Q: The target is a putative ankyrin repeat protein from Malvaceae; its sequence is MDESLRSAAQEGSVSDLYTLIQRNGNVLKRFNEVEFIVTTLHIAASKGCMRFAMEMISLKPSFARKLNQQGLSPVHLAVEKGHAETALRLLEIDSDLSHVNGKDGETPLHYISEVGNHDGLLDRFLGACPDSILDVTTRNHTALHRAVENERLDVLRVRIESPESGESEGRGRKHCTAHSCQQ
The binder is a 66-residue minibinder, and the working design starts as MERLVERLESIEDYVDDFSRETGISKSRIRRRLREFLDAIFRYFGRKIKDPRLRRRFRDAYRRFRR

Modelled complex:
């Protein structure tokens, strides 16, 4: 991937995107030539750069169904990272993206259980794409089964991270976050 | 929809089996599921048109919330 193009997607800079296209009208063409690649739409979705993602899906609709090396589409990444607005805007353009099978047949809804209902994402996703609740993985698991399985991972994470995580959380309450900016 | 209701009717058994296999308490598992099930009930509780299926859906949800 062109380094300038990657930077534009990481920053969500639509103006940089069109500058790059003006300089080289074929800057996006290379993505069509590979089967597994992190596209600029994947980067924008992962970062929650909604405006850039909307421009990318308009310019290259095919990027929305490409899977990265982890078997994730752009909607999968937006959902997994908790970028509700970006995910929902992509689904407004093409609601069938809710059914894209990632690794092991997991759809974007299967990944929502990791972030929970942050910003009402689960409610809003079901409102936009209700049939997603019926999708099953290759193991015949719905997103409900995935939510149960996530408890296994959470218990393992707590066992590894205690007790240092508790100390950091107690000290990291938000007033400390603003220390350098306010002072 | 009938498949969704069947999944809800069976989820308690899945939770029991998962808890037994992993040692993770059922209350912790139910807390994780509660947000998900509440969202499902909020959306689908009004959308299931078959009254028999809607009753089964509501009953399954109530059993879980006990």
């Amino acid at each position: 991937m062109d380094e300038s193009l990657r930077s534009a997607a990481q920053e969500g800079s639509v103006s940089d995107l069109y500058t790059l296209i003006q300089r080289n009208g074929n800057v996006l063409k290379r993505f069509n030539e590979v089967e597994f690649i992190v596209t600029t739409l994947h980067i924008a979705a992962s970062k929650g750069c909604m405006r850039f993602a909307m421009e990318m899906i308009s310019l290259k609709p095919s990027f929305a169904r490409k899977l990265n090396q982890q078997g994730l589409s752009p909607v999968h990444l937006a959902v997994e990272k908790g970028h509700a607005e970006t995910a929902l805007r992509l689904l407004e353009i093409d609601s069938d993206l809710s059914h894209v099978n990632g690794k092991d047949g997991e759809t974007p809804l299967h990944y929502i259980s990791e972030v929970g209902n942050h910003d009402g994402l689960l409610d809003r996703f079901l409102g936009a794409c209700p049939d997603s609740i019926l999708d099953v993985t290759t193991r015949n698991h719905t997103a409900l089964h995935r939510a149960v399985e996530n408890e296994r991972l959470d218990v393992l994470r707590v066992r590894i991270e205690s007790p240092e995580s508790g100390e950091s959380e107690g000290r990291g309450r938000k007033h400390c976050t603003a220390h350098s900016c306010q002072q | 929809m009938e498949r969704l209701v069947e999944r809800l009717e069976s989820i308690e058994d899945y939770v029991d089996d998962f808890s037994r296999e992993t040692g993770i308490s059922k209350s912790r598992i139910r807390r994780r599921l509660r947000e998900f099930l509440d969202a499902i009930f909020r959306y689908f509780g009004r959308k299931i048109k078959d009254p028999r299926l809607r009753r089964r859906f509501r009953d399954a949800y109530r059993r879980f919330r006990r």
Structures and outcomes alike are computed: each change in binding is read from a structure prediction model's own score for the interface, not from an experiment.
The first step makes two mutations in the binder's second helix: glutamate in place of Arg42, which forms a salt bridge with the target's Asp123, and tyrosine in place of Phe44, which lies against the target's Pro130 and Ile133. What is the predicted verdict?

A: Strongly unfavourable: predicted binding drops far, and the working design stays as it was. The model gives no dependable placement for either new side chain. Glutamate would probably repel Asp123, since both are negative, but the two mutations can't be separated here.

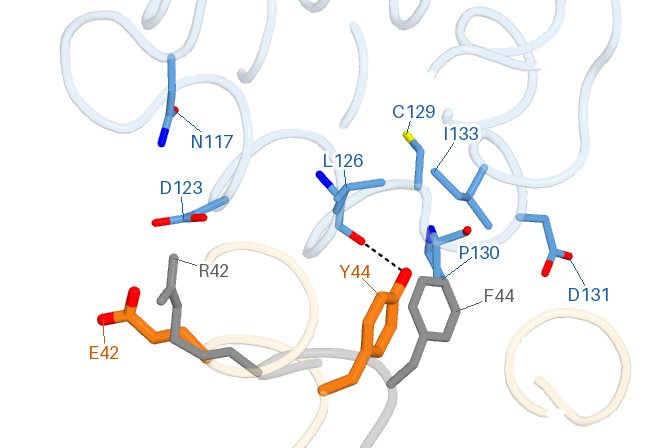
Close-up of glutamate in place of Arg42 and tyrosine in place of Phe44, with old side chains in gray, new ones in orange and target residues, including Asp123, Pro130 and Ile133, in blue. Throughout, dashed lines are the polar contacts of just the one model drawn; the description keeps to bonds found in a majority of the models.

Q: The next step puts methionine in place of Phe18, on the first helix, and alanine in place of Arg42. Phe18 covers the target's Val148, Glu149 and Arg152; Arg42 has its salt bridge with Asp123. Which is predicted to bind more strongly, variant or working design?

A: The working design, by a wide margin in the prediction, so it is kept. The variant's contacts can't be read with confidence. Methionine lacks the aromatic ring and alanine the charge, and either loss could plausibly contribute.

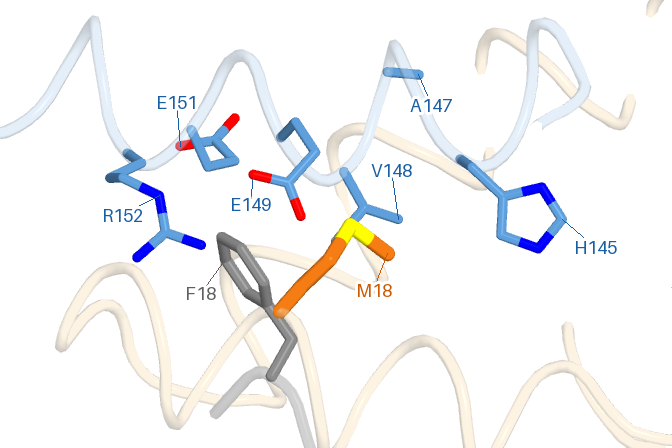
Close-up of methionine in place of Phe18, laid onto the earlier design's pose, with the target's Val148, Glu149 and Arg152.

Q: Now a single mutation: valine in place of Ile11, on the first helix. Ile11 only grazes the target's Leu144. Is this a predicted gain of affinity?

A: No, predicted affinity falls, and Ile11 stays. Valine's position is uncertain in the model. It is one carbon shorter, so it probably fills less of the space near Leu144.

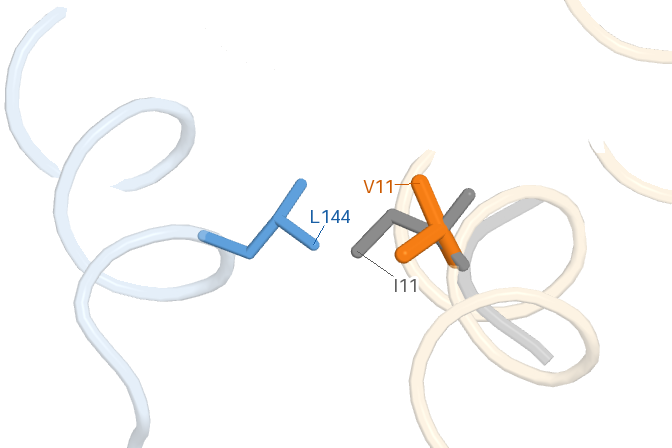
Close-up of valine in place of Ile11, with the target's Leu144.

Q: This step puts lysine in place of Met1, at the loose start of the chain with no lasting target contact, and lysine in place of Arg28, on the second helix. Arg28 packs on the target's Glu151 and forms a salt bridge with it. What is the predicted verdict?

A: Unfavourable: predicted binding goes down, and neither mutation is carried forward. The new contacts are unclear. Lysine keeps the positive charge at position 28 but can form fewer hydrogen bonds than arginine, which may matter beside Glu151. The pair doesn't show which mutation is responsible.

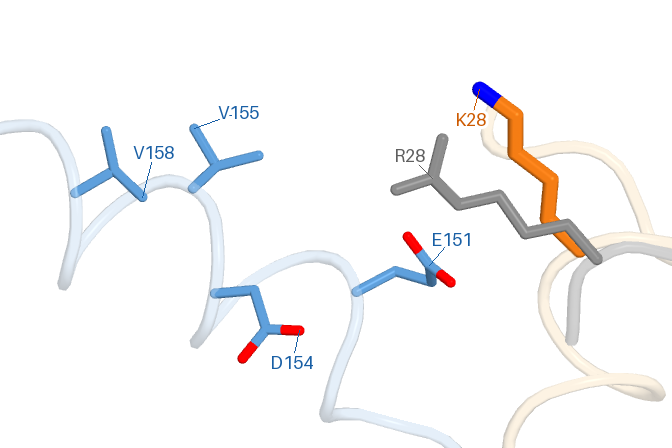
Close-up of lysine in place of Arg28, with the target's Glu151, Asp154 and Val155.

Q: Alanine in place of Arg32 comes next, alone. Arg32, on the second helix, packs on the target's Ala147 and Glu151 and forms salt bridges with Glu151 and Asp154. How does the variant rank in the prediction?

A: Far below the working design, which keeps Arg32. No trustworthy pose emerges for the variant. Alanine has neither the charge nor the length to replace those salt bridges, the likely reason for so large a predicted loss.

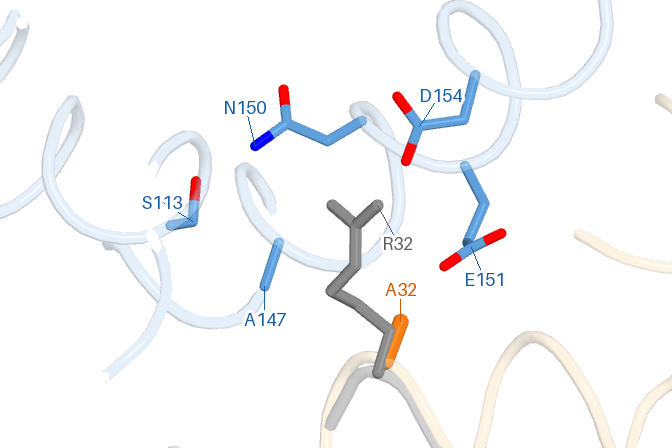
Close-up of alanine in place of Arg32, laid onto the earlier design's pose, with the target's Ala147, Glu151 and Asp154.

Q: Lysine in place of Met1 returns, now with phenylalanine in place of Leu4. Leu4, on the first helix, sits against the target's Ile133. Does predicted affinity improve?

A: No, it is essentially unchanged, so the working design stays as it was. Phe4 keeps Ile133 and adds the target's Leu134 and Leu144, while Lys1 also lies on Leu134. Elsewhere, the binder's Tyr43 gives up the target's Pro130. That shift may offset the gains, though the contacts don't settle it.

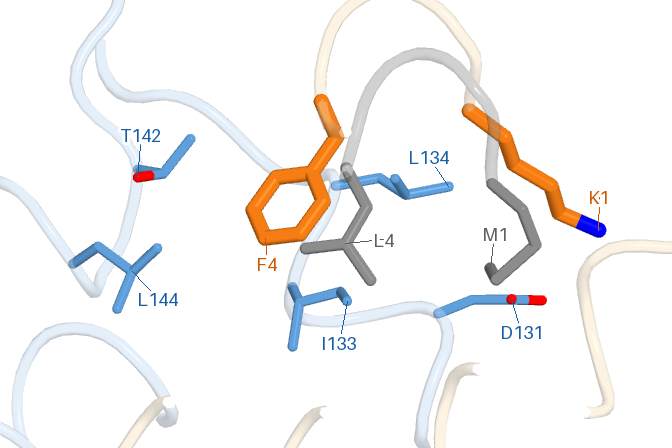
Close-up of phenylalanine in place of Leu4 and lysine in place of Met1, with the target's Ile133, Leu134 and Leu144.

Q: Two second-helix mutations follow: glutamine in place of Ile40, which packs on the target's Ile133 and Leu144, and leucine in place of Phe44, which packs on Pro130 and Ile133. What is the predicted verdict?

A: Strongly unfavourable, with a large predicted loss of binding; both original residues stay. The model doesn't commit to a position for either replacement. Glutamine brings a polar group to a greasy patch, a likely cost, but leucine's share is unknown.

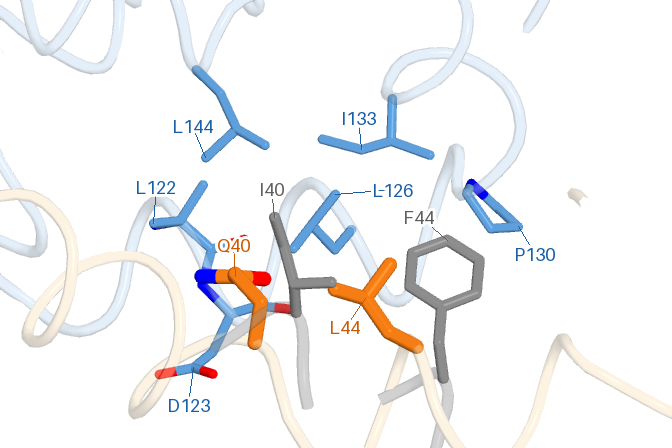
Close-up of glutamine in place of Ile40 and leucine in place of Phe44, laid onto the earlier design's pose, with the target's Pro130, Ile133 and Leu144.

Q: The following step has isoleucine in place of Tyr14, on the first helix, and arginine in place of Ala39, on the second. Tyr14 packs on the target's His145 and Val148 and hydrogen-bonds to Glu149; Ala39 rests on Leu122. Which is predicted to bind more strongly?

A: The working design, by a large predicted margin, and it is retained. The variant's new contacts remain unresolved. Isoleucine can't make the side-chain hydrogen bond, and arginine is long and charged where a small residue sat; either could be costly.

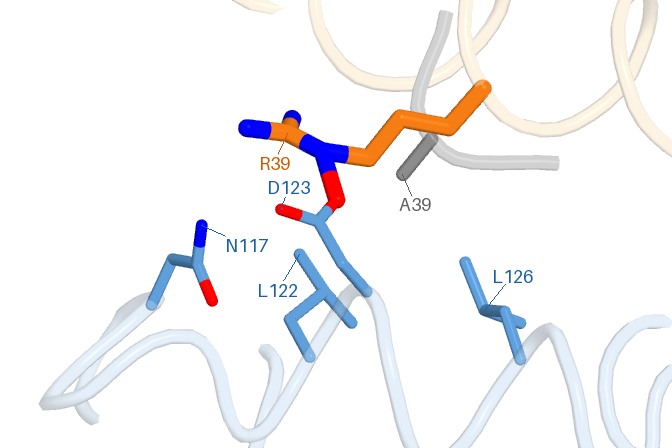
Close-up of arginine in place of Ala39, with the target's Leu122 and Asp123.

Q: Tyr14 is changed again, to histidine, together with glutamine in place of Arg32. Tyr14 still touches His145, Val148 and Glu149, and Arg32 still pairs with the target's Glu151 and Asp154. Is this a predicted gain of affinity?

A: No, predicted affinity falls far, and both mutations are dropped. Neither new side chain is placed reliably. Glutamine is polar but uncharged, so it can't form the salt bridges. Alanine alone at position 32 also gave a large predicted loss, but histidine's effect stays unknown.

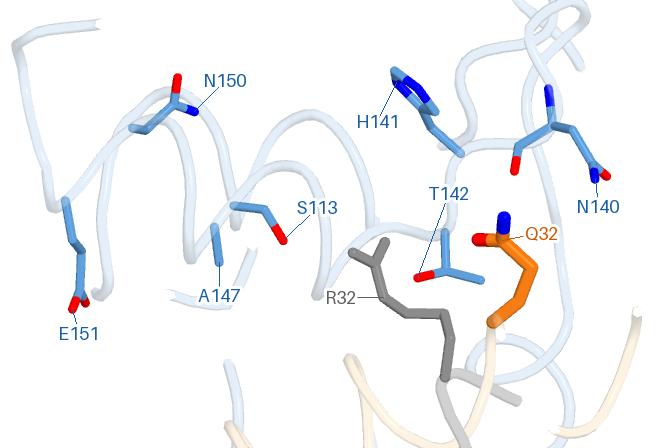
Close-up of glutamine in place of Arg32, with the target's Ser113, Ala147 and Glu151.

Q: Isoleucine in place of Phe44 is tried by itself. Phe44 lies near the end of the interface on the second helix, against the target's Pro130 and Ile133. What is the predicted verdict?

A: Unfavourable: predicted binding goes down, and Phe44 stays. The isoleucine pose is too uncertain to list contacts. Isoleucine is greasy but smaller and has no ring, so it probably covers Pro130 and Ile133 less well.

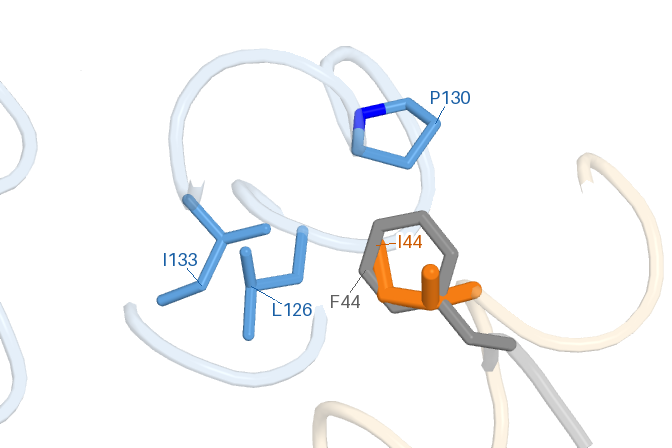
Close-up of isoleucine in place of Phe44, with the target's Pro130 and Ile133.

Q: Next come tyrosine in place of Leu4, which touches the target's Ile133, and lysine in place of Ala39, which touches Leu122. How does this pair rank in the prediction?

A: Below the working design, which is unchanged. The contacts of the new residues can't be trusted. Lysine would put a long, charged chain beside greasy Leu122, a plausible problem, but tyrosine may contribute too.

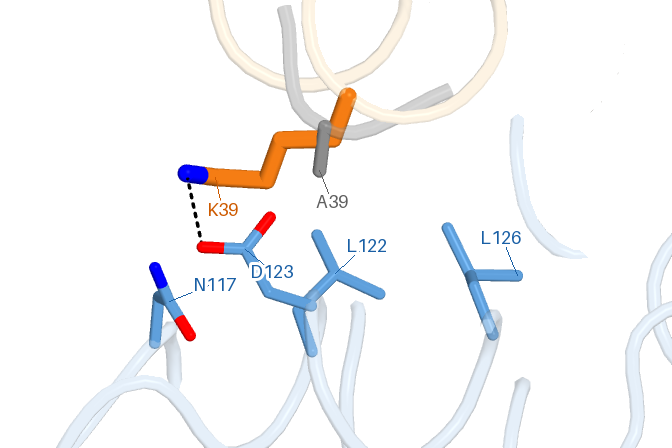
Close-up of lysine in place of Ala39, with the target's Leu122 and Asp123.

Q: Two leucines in the middle of the second helix are enlarged: tryptophan in place of Leu33, which packs on the target's Leu144 and Val148, and tyrosine in place of Leu37, which packs on Leu144. Does predicted affinity improve?

A: No, it is reduced, and both leucines stay. The model offers no firm arrangement for the larger rings. They may be too bulky for a space that leucines fill, though the step doesn't say which one matters more.

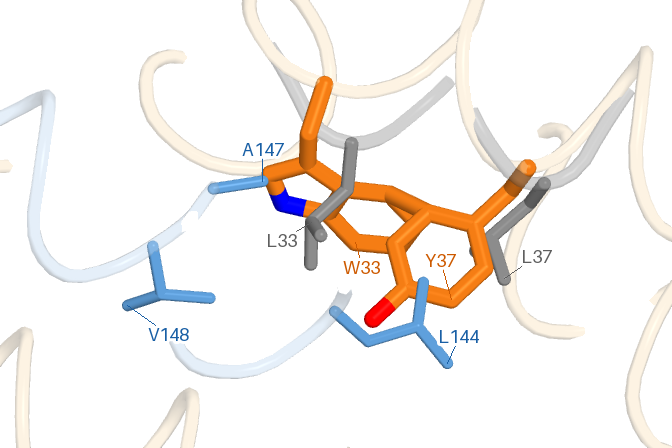
Close-up of tryptophan in place of Leu33 and tyrosine in place of Leu37, laid onto the earlier design's pose, with the target's Leu144 and Val148.

Q: Arginine in place of Phe18 now stands alone. Phe18 covers the target's Val148, Glu149 and Arg152. What is the predicted verdict?

A: Unfavourable: predicted binding declines, and Phe18 is kept. Arginine's placement is not clear. It gives up the greasy ring that covers Val148, and it brings a positive charge near Arg152, so any attraction to Glu149 is apparently not enough.

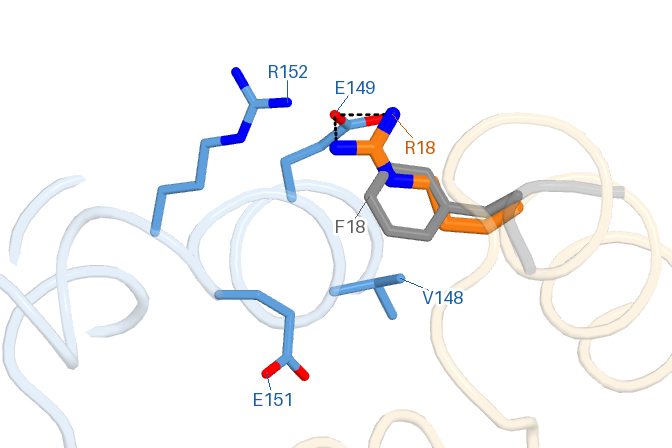
Close-up of arginine in place of Phe18, with the target's Val148, Glu149 and Arg152.

Q: Tyrosine in place of Phe36 and valine in place of Tyr43 are paired, both on the second helix. Phe36 reaches the target's Leu109, Ser113, Leu122, Ile133, Ala143 and Leu144; Tyr43 packs on Leu126, Gly127 and Pro130. Which is predicted to bind more strongly?

A: The working design, so both aromatics remain. The variant's interface is not defined well enough to compare contacts. Tyrosine adds a polar hydroxyl in a mostly greasy pocket, and valine is much smaller than the ring it replaces; the two effects can't be divided.

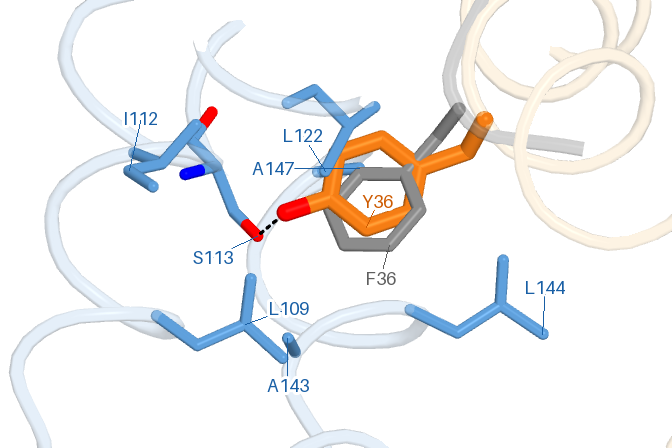
Close-up of tyrosine in place of Phe36, with the target's Leu109, Leu122, Ala143 and Leu144.

Q: Glutamate in place of Arg3, near the start of the first helix, is joined by arginine in place of Lys47, towards the end of the second. Neither original residue has a lasting target contact. Is this a predicted gain of affinity?

A: Yes, predicted affinity improves, and both mutations enter the working design. Glu3 now rests on the target's Leu134, while Arg47 still touches nothing steadily. Binder residues Leu8, Ile11 and Phe36 gain contacts with Leu144, Val148 and Ala147 respectively, though Arg32 loses Ala147. The new contacts may help, but credit can't be split between the mutations.

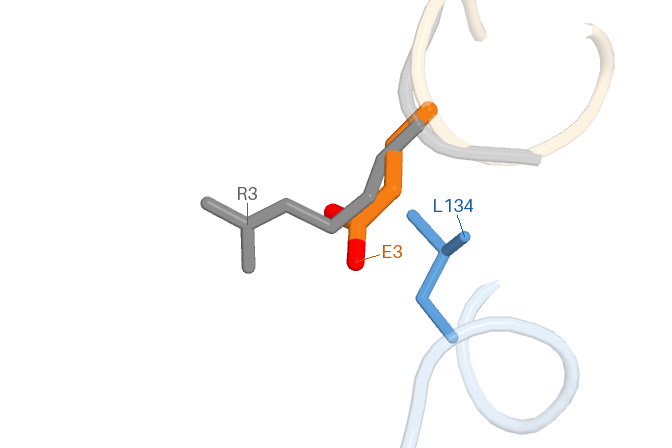
Close-up of glutamate in place of Arg3, with the target's Leu134.

Q: From that new working design, leucine replaces Ile29 on the second helix, where isoleucine packs on the target's Val148. What is the predicted verdict?

A: Favourable: predicted binding goes up, and Leu29 is carried forward. It keeps Val148 and adds Glu151. The binder's Arg32 also hydrogen-bonds to the backbone of the target's Ser113 and regains Ala147, while Leu8 loses Leu144 and Phe36 loses Ile133. Leucine is the same size but differently branched, which may let it reach further.

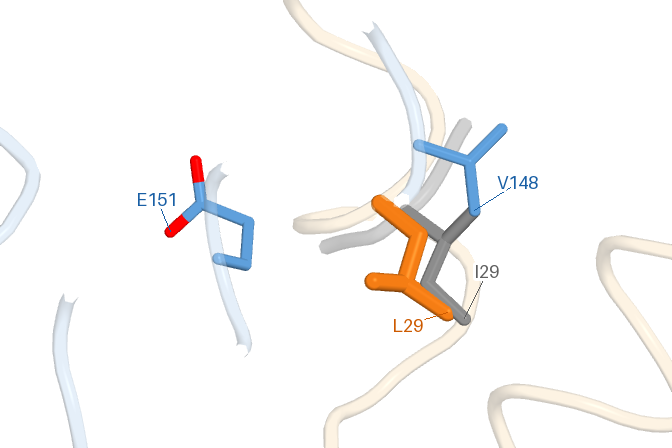
Close-up of leucine in place of Ile29, with the target's Val148 and Glu151.

Q: Valine in place of Ile11 is tried again in this changed setting, where Ile11 packs properly on the target's Leu144. How does it rank in the prediction?

A: Below the working design, which keeps Ile11. Val11 has no steady target contact, and the binder's Tyr14 and Val15 lose Glu149 and Val148, though Ile24 gains Val155. The shorter side chain probably can't hold Leu144.

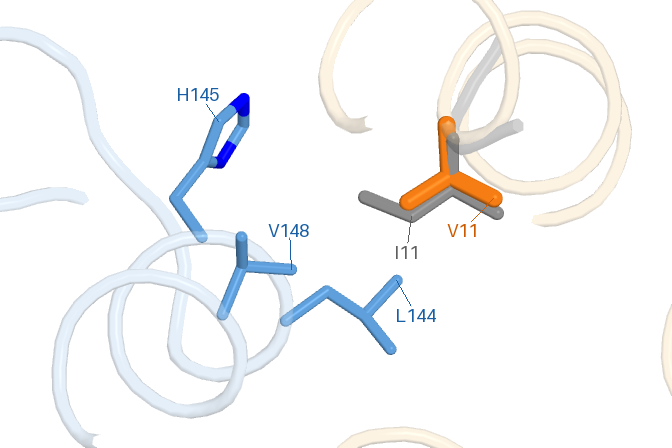
Close-up of valine in place of Ile11, with the target's Leu144 and Val148.

Q: Aspartate in place of Ser10, on the first helix with no steady target contact, comes with valine in place of Leu37, which packs on the target's Leu144. Does predicted affinity improve?

A: Yes, it improves, and both mutations are carried forward. Yet Asp10 touches nothing steadily, Val37 only brushes Leu144, and the binder's Val15, Ile24 and Tyr43 each lose a contact. The contacts don't explain this gain, nor which mutation brings it.

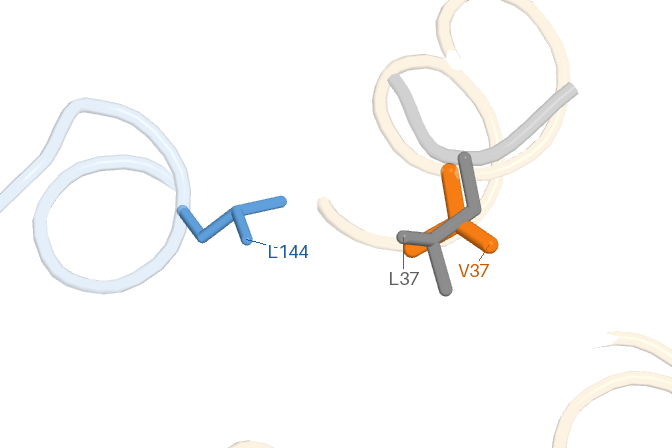
Close-up of valine in place of Leu37, with the target's Leu144.

Q: Which design is best overall, and how does it compare with the start?

A: The last working design, carrying Glu3, Asp10, Leu29, Val37 and Arg47, is predicted to bind far more strongly than the start. Its sequence is MEELVERLEDIEDYVDDFSRETGISKSRLRRRLREFVDAIFRYFGRRIKDPRLRRRFRDAYRRFRR

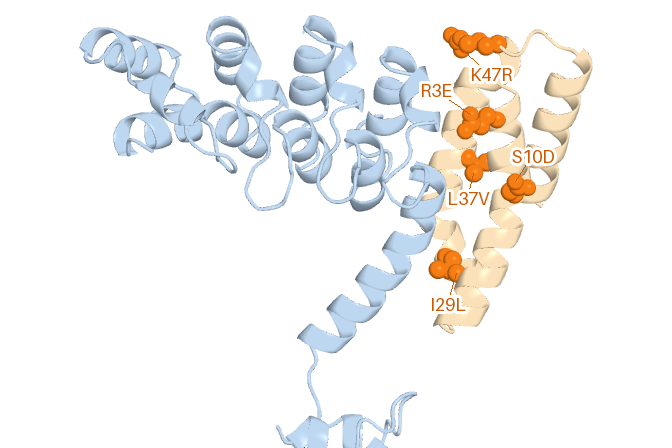
The whole final complex, with the target in pale blue, the binder in pale orange and the side chains that differ from the start as orange spheres.

Q: What do the predictions favour in a binder for this target?

A: They favour a greasy face flanked by positive charge. Phe36, Ile40 and Phe44 cover a patch that includes the target's Leu122, Pro130, Ile133 and Leu144. Phe44 should stay aromatic: isoleucine alone weakens predicted binding. Polar replacements at 36 and 40 also fare badly, but only in pairs. Ile11 needs its full length, as valine loses twice, and leucine suits position 29.

On the first helix, Phe18 is worth keeping over arginine, and probably over methionine. Tyr14 looks useful for its packing and its hydrogen bond to Glu149, though it was never tested alone.

Arg32 is the clearest charged position, facing the target's Glu151 and Asp154; removing its charge is very costly in the predictions. Arg28 and Arg42 face Glu151 and Asp123 and look worth keeping, with less certainty. Ala39, beside Leu122, probably should stay small, since both long, charged replacements came in losing pairs. Large rings at 33 and 37 look risky, while valine at 37 is tolerated alongside Asp10. Position 4 accepts leucine or, with Lys1, phenylalanine at no predicted cost. Glu3 gains a contact with Leu134, but its benefit is not separated from that of Arg47.